# Reading a Binding Site on TEN1

A single tyrosine, set on a helix among charged neighbors, is the natural landmark of this binding site. It belongs to TEN1, a subunit of the CST complex, which helps maintain telomeres. The binder is a small protein of three helices, and what follows traces how changes to its side chains altered the predicted fit. Both the structures and the binding effects described here are computed estimates, and only experiments could confirm them.

Target, TEN1: MLPSAGVYYFPWEINSSVPEGQTLRTFGRLCCYDLARSEAILTTQHNSAQYQVCVDTEFVEPFQALVGSSYMVLGEAEHREETSSPVVKARILSCVEGMNVALLEQAIQEQRKYFKERQEQRESSTS

Starting binder: SKKKVAKARARLGKAMKKLIKGAKSEKVAKKIYKFEFPEEEFNDEEDKKMIKELKEVIKEIKNQ

This is the structural model for those sequences.
């Protein structure tokens, strides 16, 4: 069984439409961490709006929470009845100090373009 | 087309090199690479060339 790379979601794309159990990757700045609840909140600003991603940290504890630092997250989306946005149950929660977020966004956009072109070429050649 | 795929791969490689070169250390660059590039998705020979180039850039990063 090959580990899934997960679908990359920008924080502003994570909402009720994300499939239950979807393996996804995202990022954000650690705003707060509640150890007793195994809950971290990542924030990102985009187009003058702030977006939050709630992360369940149970599977990555203990982790050294560096509030204010940027993190990369890989995990599975879990919808809960009390919220409209899913929680990400993190399997990887990595601090990436000094990462340039604008360059990350550009890299993710190019990754999406590459996979799109590769898929279209593969579909053209299967006829 | 193969040309469109090759152009998209080149653009991705360039964007990844910029992101990696911006990292303050080889350790951070390795985290970015590991997170961004699940190597199982990059299997053809040109993908492997891009991976090799990215790994070389990571090794050349000096700690700041």
């Amino acid at each position: 069984m090959l580990p899934s790379a997960g679908v990359y979601y920008f924080p502003w794309e994570i909402n009720s439409s994300v499939p239950e159990g979807q393996t996804l990757r995202t990022f954000g700045r650690l705003c707060c961490y509640d150890l007793a609840r195994s809950e971290a909140i990542l924030t990102t600003q985009h187009n003058s709006a702030q977006y939050q991603v709630c992360v369940d940290t149970e599977f990555v504890e203990p982790f050294q929470a560096l509030v204010g630092s940027s993190y990369m997250v890989l995990g599975e989306a879990e919808h809960r009845e009390e919220t409209s946005s899913p929680v990400v149950k993190a399997r990887i929660l990595s601090c990436v100090e000094g990462m340039n977020v604008a360059l990350l966004e550009q890299a993710i956009q190019e990754q999406r373009k590459y996979f799109k072109e590769r898929q279209e070429q593969r579909e053209s050649s299967t006829s | 087309s193969k040309k469109k795929v090759a152009k998209a791969r080149a653009r991705l490689g360039k964007a990844m090199k910029k992101l990696i070169k911006g990292a303050k250390s080889e350790k951070v660059a390795k985290k970015i690479y590991k997170f961004e590039f699940p190597e199982e998705e990059f299997n053809d020979e040109e993908d492997k060339k891009m991976i090799k180039e990215l790994k070389e850039v990571i090794k050349e990063i000096k700690n700041q």

The landmark is the target's Y114. In the starting model, the binder's helix 1 ran past it, with V5, A8, R9 and L12 all touching the ring. The surroundings were mixed. E110 and E117 supplied negative charge, R118 positive charge, and F115 a second aromatic ring. Farther along, the target offered the nonpolar L103, L104 and M99, which met the binder's L19 and I32, and then M72 on a strand, which met F35. The starting design was the first baseline. Each variant was compared with the baseline of its moment, and replaced it only when predicted to bind better.

## Around the target's L103, L104 and M99

The first variant carried L19->R on helix 1 and I32->S on helix 2. Its engagement with the target likely faded, and by a large margin. In the baseline, L19 lay against the target's L103 and L104, and I32 against M99. The model found no trustworthy placement for the variant, so its new contacts cannot be read. A plausible reason is that a charged and a small polar side chain were poor partners for nonpolar residues. The baseline stayed.

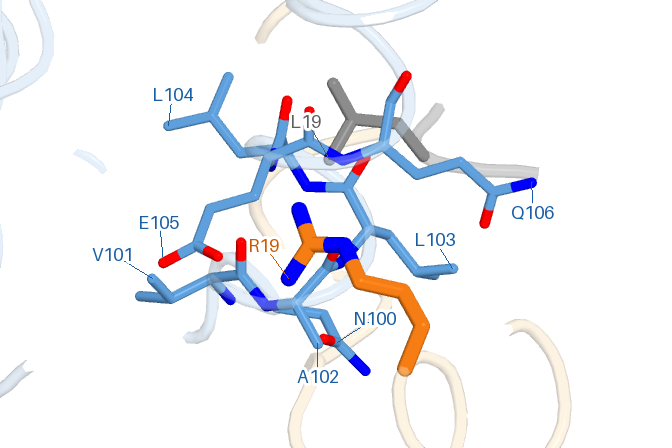
Mutation L19->R laid onto the earlier design's pose near the target's L103 and L104, with the old side chain in gray, the new one in orange and the target's residues in blue. Throughout, dashed lines are the polar contacts of just the one model drawn; the text follows the consensus of the predictions, so the two can differ.

The next variant combined S1->Y, at the binder's first residue, with G22->Y, near the end of helix 1. It was predicted to have bound the target more loosely than the unchanged baseline. Y1 only brushed the target's Q121 and S124, much as S1 had brushed Q121. Y22 gained real contact with N100 and L103, where G22 had merely grazed G98. The binder's R9 also gained a hydrogen bond to Y114, and V28 a contact with V96. These additions do not explain the loss.

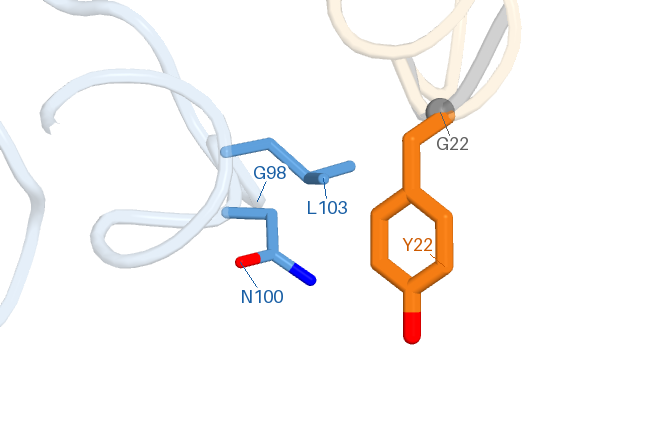
Mutation G22->Y beside the target's G98, N100 and L103.

Two helix 2 positions changed together in the third variant, I32->E and F35->T. The thing to know about this pair is that it was predicted to weaken the interaction with the target. E32 only skimmed V96 and M99, whereas I32 had rested firmly on M99. T35 still touched M72 and gained a backbone hydrogen bond to R25. The likelier problem was a charged side chain facing nonpolar M99, although the two mutations were not separated. The baseline was kept.

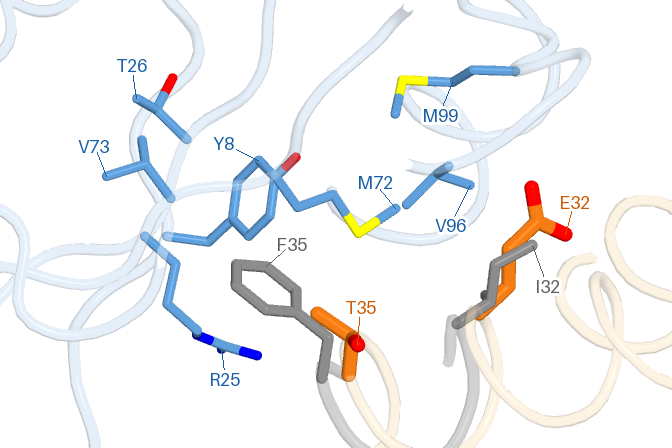
Mutations I32->E and F35->T near the target's M72, V96 and M99.

## Along helix 1

The fourth variant carried K4->L and L12->D, both on the helix 1 face near Y114. In their presence, predicted binding appeared greatly diminished. L4 left the target's E117 for F115. D12 kept contact with E110 but lost the Q111 and Y114 contacts that L12 had made. The whole pose shifted, and V5 and A8 lost their contacts with E117. One likely cause was repulsion between D12 and the like-charged E110, though K4->L may have contributed. The baseline did not change.

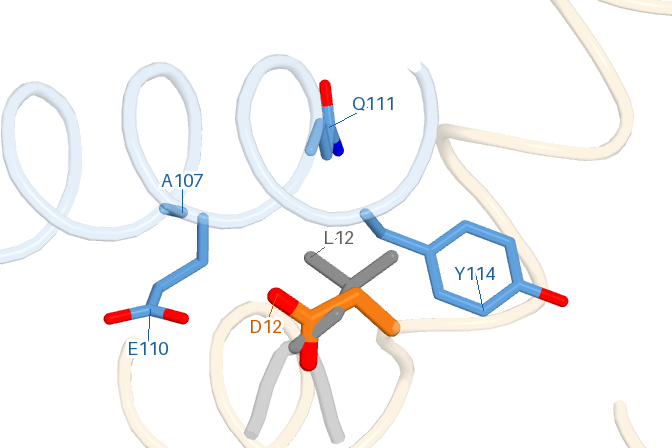
Mutation L12->D near the target's E110, Q111 and Y114.

The fifth variant paired L19->F with G22->M, near the end of helix 1. When these were modeled, the predicted complex with the target was essentially unaffected. F19 held the same L103 and L104 contacts as L19, and M22 added one to L103. Elsewhere, K31 moved from V96 to M72, and I32 lost M99. Exchanging one large nonpolar side chain for another probably preserved the fit at position 19. With no predicted gain, the starting design remained the baseline.

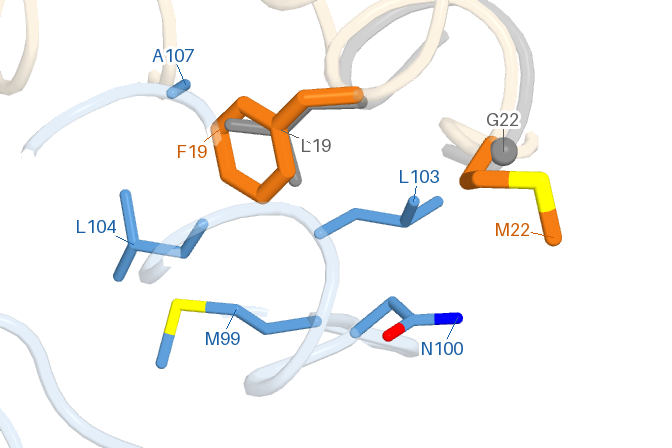
Mutations L19->F and G22->M near the target's M99, L103 and L104.

The sixth variant placed A15->L and L19->P in the same helix. Think of the pair as a large predicted downgrade to binding. A15 had nestled against the target's Q106, A107 and E110, and L19 against L103 and L104. No reliable arrangement of the variant emerged, so the fate of these contacts is unknown. Proline commonly disrupts helices, which may account for much of the loss, but the bulkier L15 was never tested alone. The baseline held.

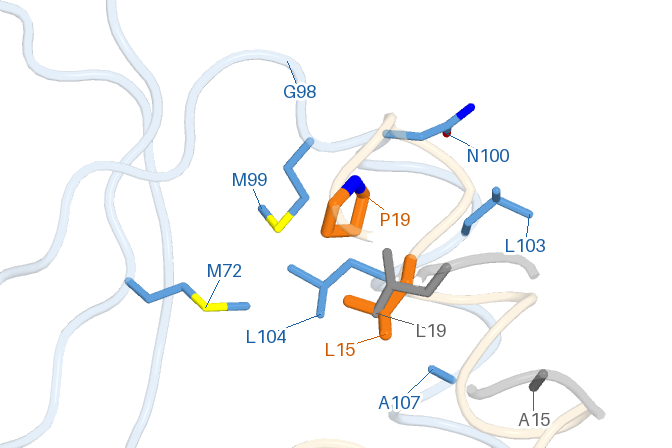
Mutations A15->L and L19->P laid onto the earlier design's pose near the target's L103, L104 and A107.

The seventh variant joined G22->A, near the end of helix 1, to F35->M on helix 2. Its engagement with the target likely remained steady. A22 merely grazed N100 and L103. M35 kept F35's contact with M72, reached V73 and I92, and added a backbone hydrogen bond to R25. Methionine is also large and nonpolar, which may be why it substituted well for phenylalanine. The baseline was not replaced.

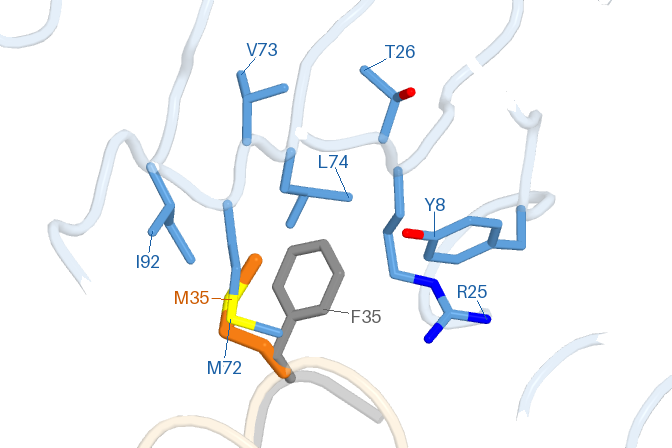
Mutation F35->M near the target's M72, V73 and I92.

## Beside Y114 and E117

The eighth variant carried L12->F, on helix 1 beside Y114, and F37->M, in the loop after helix 2. It was predicted to have bound the target more tightly, and both mutations passed into a new baseline. F12 touched the same three target residues as L12: E110, Q111 and Y114. Position 37 had no steady contact before or after. V5 gained R118, L19 gained M99 and K24 gained G98, while E36 lost a backbone hydrogen bond to Q111. An aromatic ring may suit the site beside Y114, but the pair was not separated.

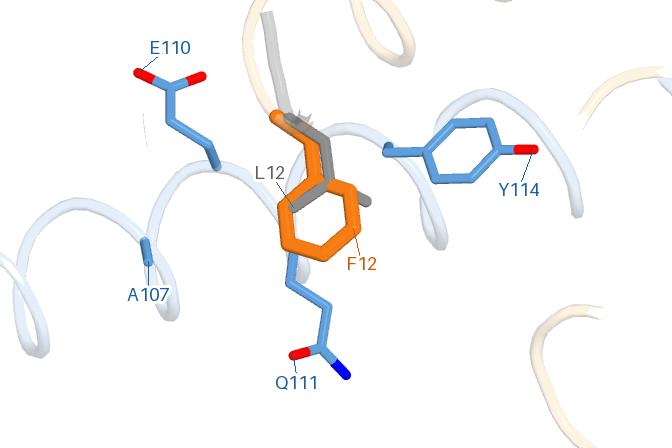
Mutation L12->F near the target's E110, Q111 and Y114.

Against this new baseline came K2->R, early in helix 1, and E40->D, in the loop. The thing to know about the combination is that it was predicted to leave the interaction with the target alone. R2 grazed Q121 just as K2 had, and D40 stayed in light contact with S4 and A5. S1 lost a backbone hydrogen bond to Q121. Both mutations preserved charge at positions with little contact, which probably explains the small effect. The baseline stayed as it was.

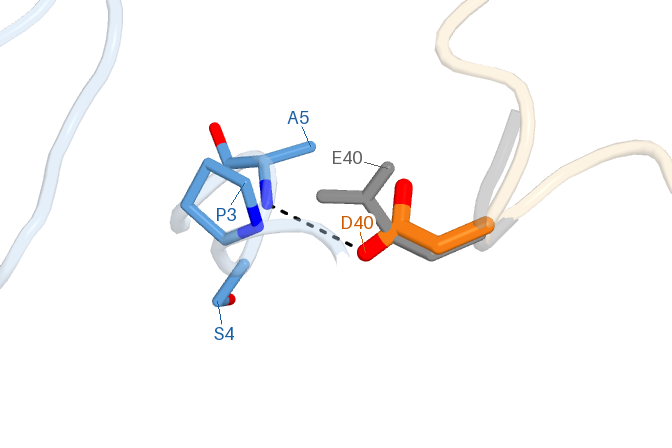
Mutation E40->D near the target's P3, S4 and A5.

The next variant had K4->R on helix 1 and F35->M on helix 2. In their presence, predicted binding appeared unaffected. R4 kept K4's contact with E117 and formed a salt bridge with it. M35 retained the backbone hydrogen bond to R25 and the contacts with M72, V73, L74 and I92, but no longer pressed against R25's side chain. V5 lost R118, and E36 regained its backbone bond to Q111. Both replacements resembled the originals in charge or polarity, a likely reason for the steadiness. The baseline was retained.

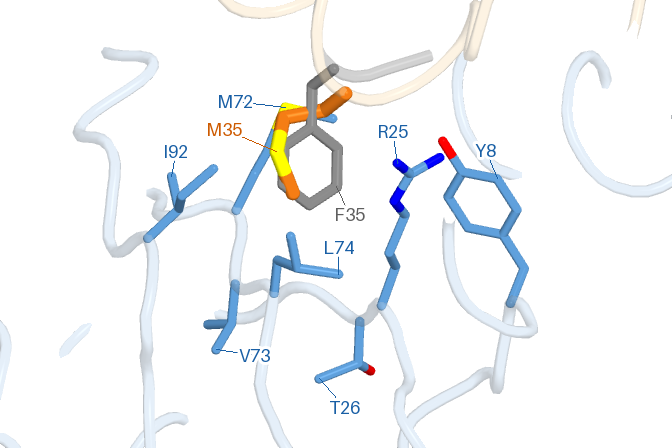
Mutation F35->M near the target's R25, M72, V73, L74 and I92.

Position 4 changed again, as K4->A, together with K31->R on helix 2. When the pair was modeled, the predicted complex was unaffected. A4 was left only skimming E117. R31's side chain kept the hydrogen bond to the backbone of C95 but gave up K31's contact with V96. E36 again gained a backbone bond to Q111. The steady result suggests that K4's contact with E117 contributed little. The baseline continued unchanged.

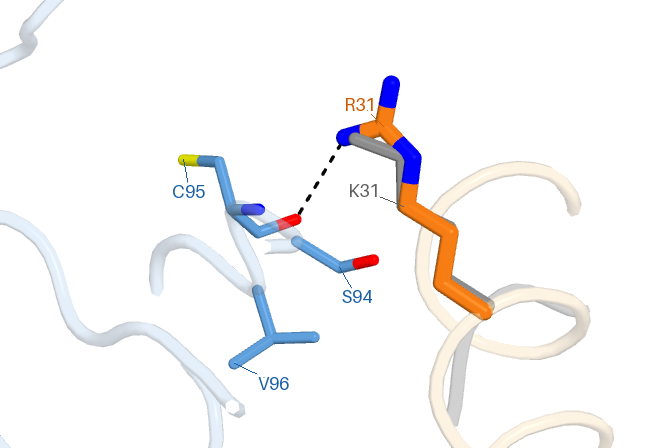
Mutation K31->R near the target's S94, C95 and V96.

## From L19 to the loop near A5

The following variant brought L19->Q on helix 1 and P38->E in the loop. Think of it as a predicted downgrade to binding. Q19 kept L103 and L104 but lost M99, and E38 had no steady contact where P38 had met A5. I32 also lost M99, and E41 lost both F115 and its salt bridge with R118. A polar side chain was probably less at home against the nonpolar leucines, though the P38 change may have shared in the loss. The baseline survived.

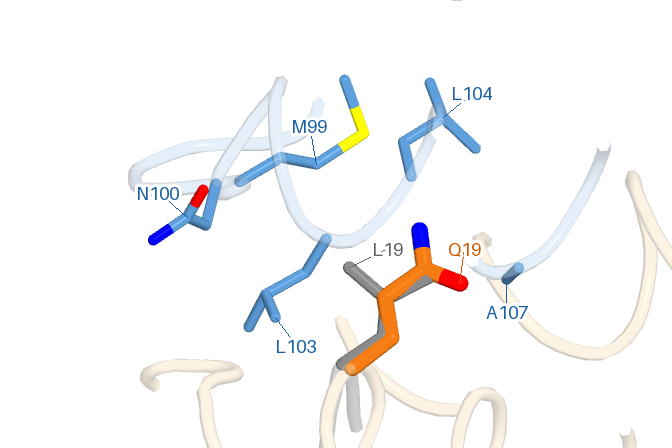
Mutation L19->Q near the target's M99, L103 and L104.

Next came L19->K, at the same helix 1 site, with E40->Y in the loop. This variant's engagement with the target likely faded, again by a large margin. K19 retained only L104. Y40 made a firmer contact with A5, and E41 reached A5 too. Meanwhile K18 lost L103, K24 lost G98 and I32 lost V96. Placing a positive charge among nonpolar residues was a likely cause, but Y40 cannot be cleared. The baseline remained in place.

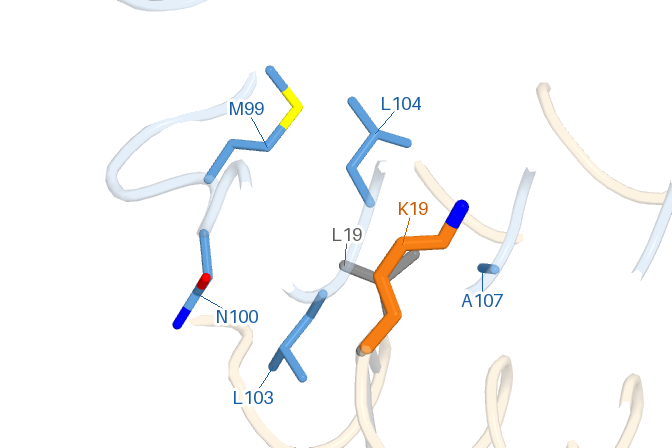
Mutation L19->K near the target's M99, L103 and L104.

## Where helix 2 meets the loop

The next variant altered E36->M, near the end of helix 2, and E41->N, in the loop beyond. It was predicted to have bound the target more tightly, and both mutations entered the baseline beside F12 and M37. E36 had contacted Y8, partly through a hydrogen bond, and L104. M36 instead covered L104, A107, I108 and Q111, with a backbone hydrogen bond to Q111. N41 kept F115 and a backbone bond to R118 but lost E41's salt bridge. F35 gained contacts with Y8 and T26. Nonpolar M36 probably suited L104, A107 and I108 better than a charged residue, though N41's share is unknown.

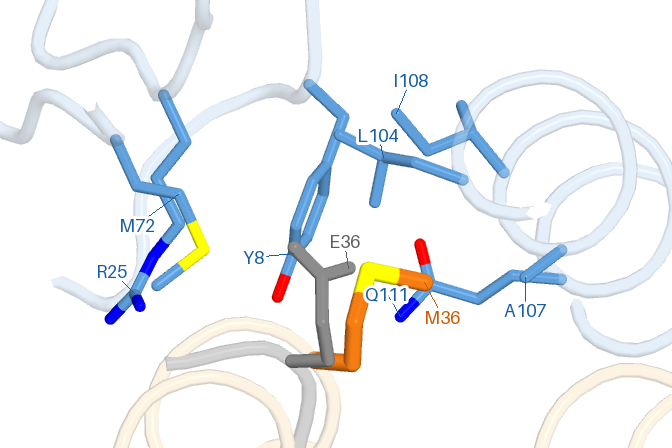
Mutation E36->M near the target's Y8, L104, A107, I108 and Q111.

K34->F on helix 2 and E40->Q in the loop were then tried on the updated baseline. The thing to know about this pair is that it was predicted to leave the interaction with the target alone. F34 only brushed R25, as K34 had. Q40 stayed against A5, and its side chain added a hydrogen bond to the backbone of P3. That bond brought no predicted gain, and the contacts do not say why. The baseline was unchanged.

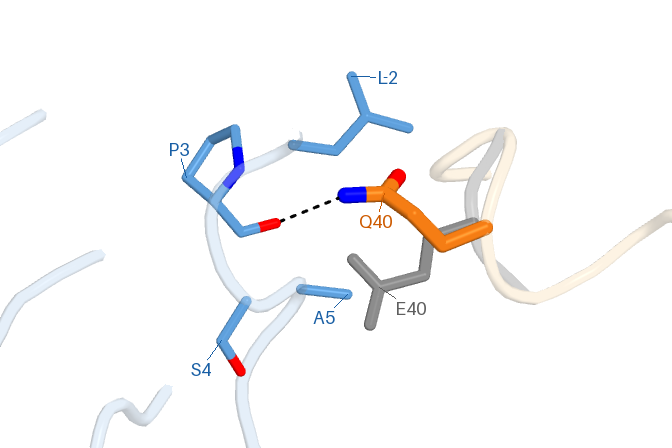
Mutation E40->Q near the target's P3, S4 and A5.

Another variant carried S1->N, at the binder's first residue, and K34->E on helix 2. In their presence, predicted binding appeared unaffected. N1 lost the backbone hydrogen bond that S1 had made to Q121 and merely grazed it. E34 sat lightly near R25, as K34 had, despite its opposite charge. Both positions probably lay too far toward the edge of the contact to matter much. The baseline carried on.

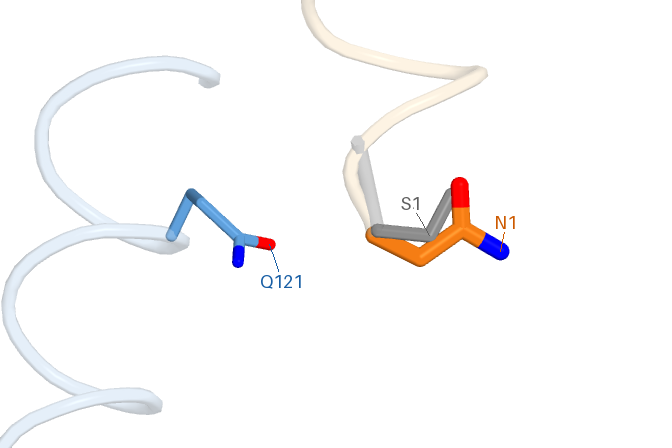
Mutation S1->N near the target's Q121.

The next variant returned helix 1 to its earlier residue with F12->L and added E40->Y in the loop. When this pair was modeled, the predicted complex was destabilized. L12 still met E110, Q111 and Y114, and Y40 still met A5. F42 gained Q111, but M36 lost it, and P38 lost both A5 and R25. Losing the aromatic ring beside Y114 may have been costly, though Y40 could also have contributed. The baseline was kept.

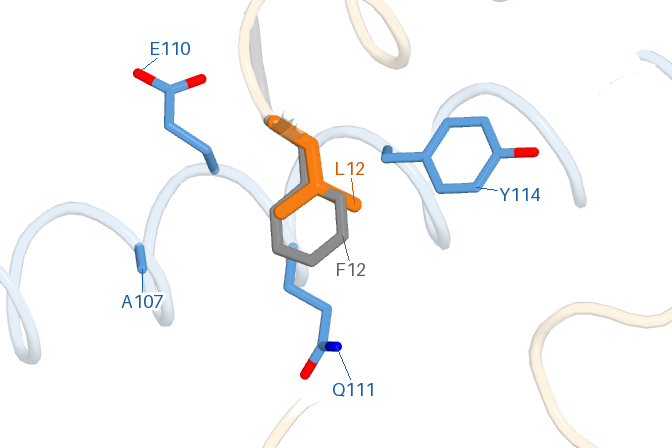
Mutation F12->L near the target's E110, Q111 and Y114.

The last variant carried F35->Y on helix 2 and N41->W in the loop. Think of it as a predicted downgrade to binding. Y35 kept most of F35's contacts, lost T26's side chain and added side-chain hydrogen bonds to the backbones of T26 and V73. W41 spread over A5, G6, Y8, R25, Q111 and F115, while M36 lost Q111. More contacts did not mean better predicted binding here, and the contacts alone do not explain why. The baseline therefore stood.

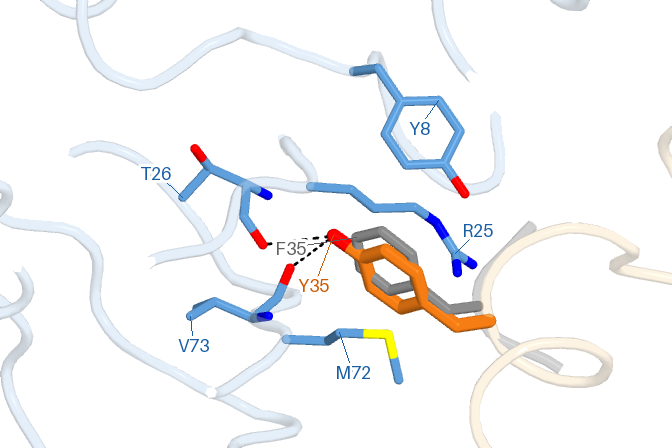
Mutation F35->Y near the target's Y8, R25, T26, M72 and V73.

## The whole interface

The best design overall was the baseline carrying L12->F, E36->M, F37->M and E41->N. Its predicted improvement over the starting binder was large.

Final binder: SKKKVAKARARFGKAMKKLIKGAKSEKVAKKIYKFMMPEENFNDEEDKKMIKELKEVIKEIKNQ

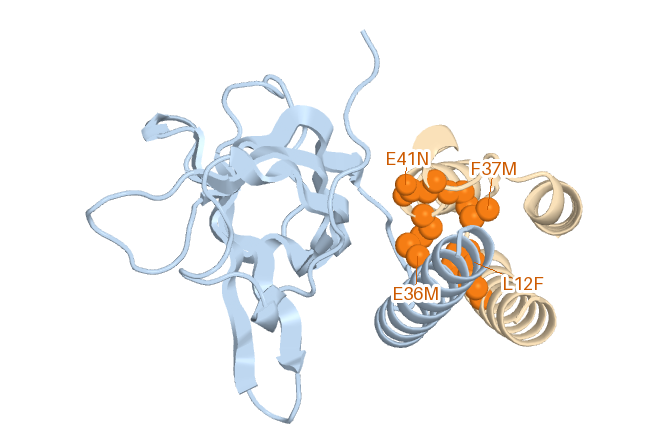
The whole final complex, with the target in pale blue, the binder in pale orange and the side chains that differ from the start as orange spheres.

## What this target wants from a binder

Beside the target's Y114, the predictions favor a large nonpolar side chain at binder position 12, with phenylalanine ahead of leucine. Aspartate fared badly there, near the negative E110. Every test of this position included a second mutation, so the preference is strong but not isolated.

Against L103 and L104, position 19 appears to need a large nonpolar residue. Leucine and phenylalanine served about equally, whereas variants with arginine, lysine, glutamine or proline were all predicted to be worse. Position 32, near M99, also seems to favor a nonpolar residue, since the serine and glutamate variants both lost ground. At position 35, phenylalanine and methionine were interchangeable. The threonine and tyrosine variants did worse, each with a partner mutation that may share the blame.

Position 36 looks best served by methionine, facing L104, A107 and I108. At position 41, asparagine was compatible with improvement despite the lost salt bridge, while the tryptophan variant was weaker. Charged contacts such as R11 with E110, and D47 with R118, persisted in the final model but were never tested by mutation.

Positions 2, 4, 31, 34 and 40 tolerated several changes, though variants with leucine at 4 or tyrosine at 40 fared worse in company with other mutations. Overall, the predictions favor nonpolar side chains against the target's nonpolar patches and caution against placing charge there. They also warn against judging a mutation by how many contacts it adds.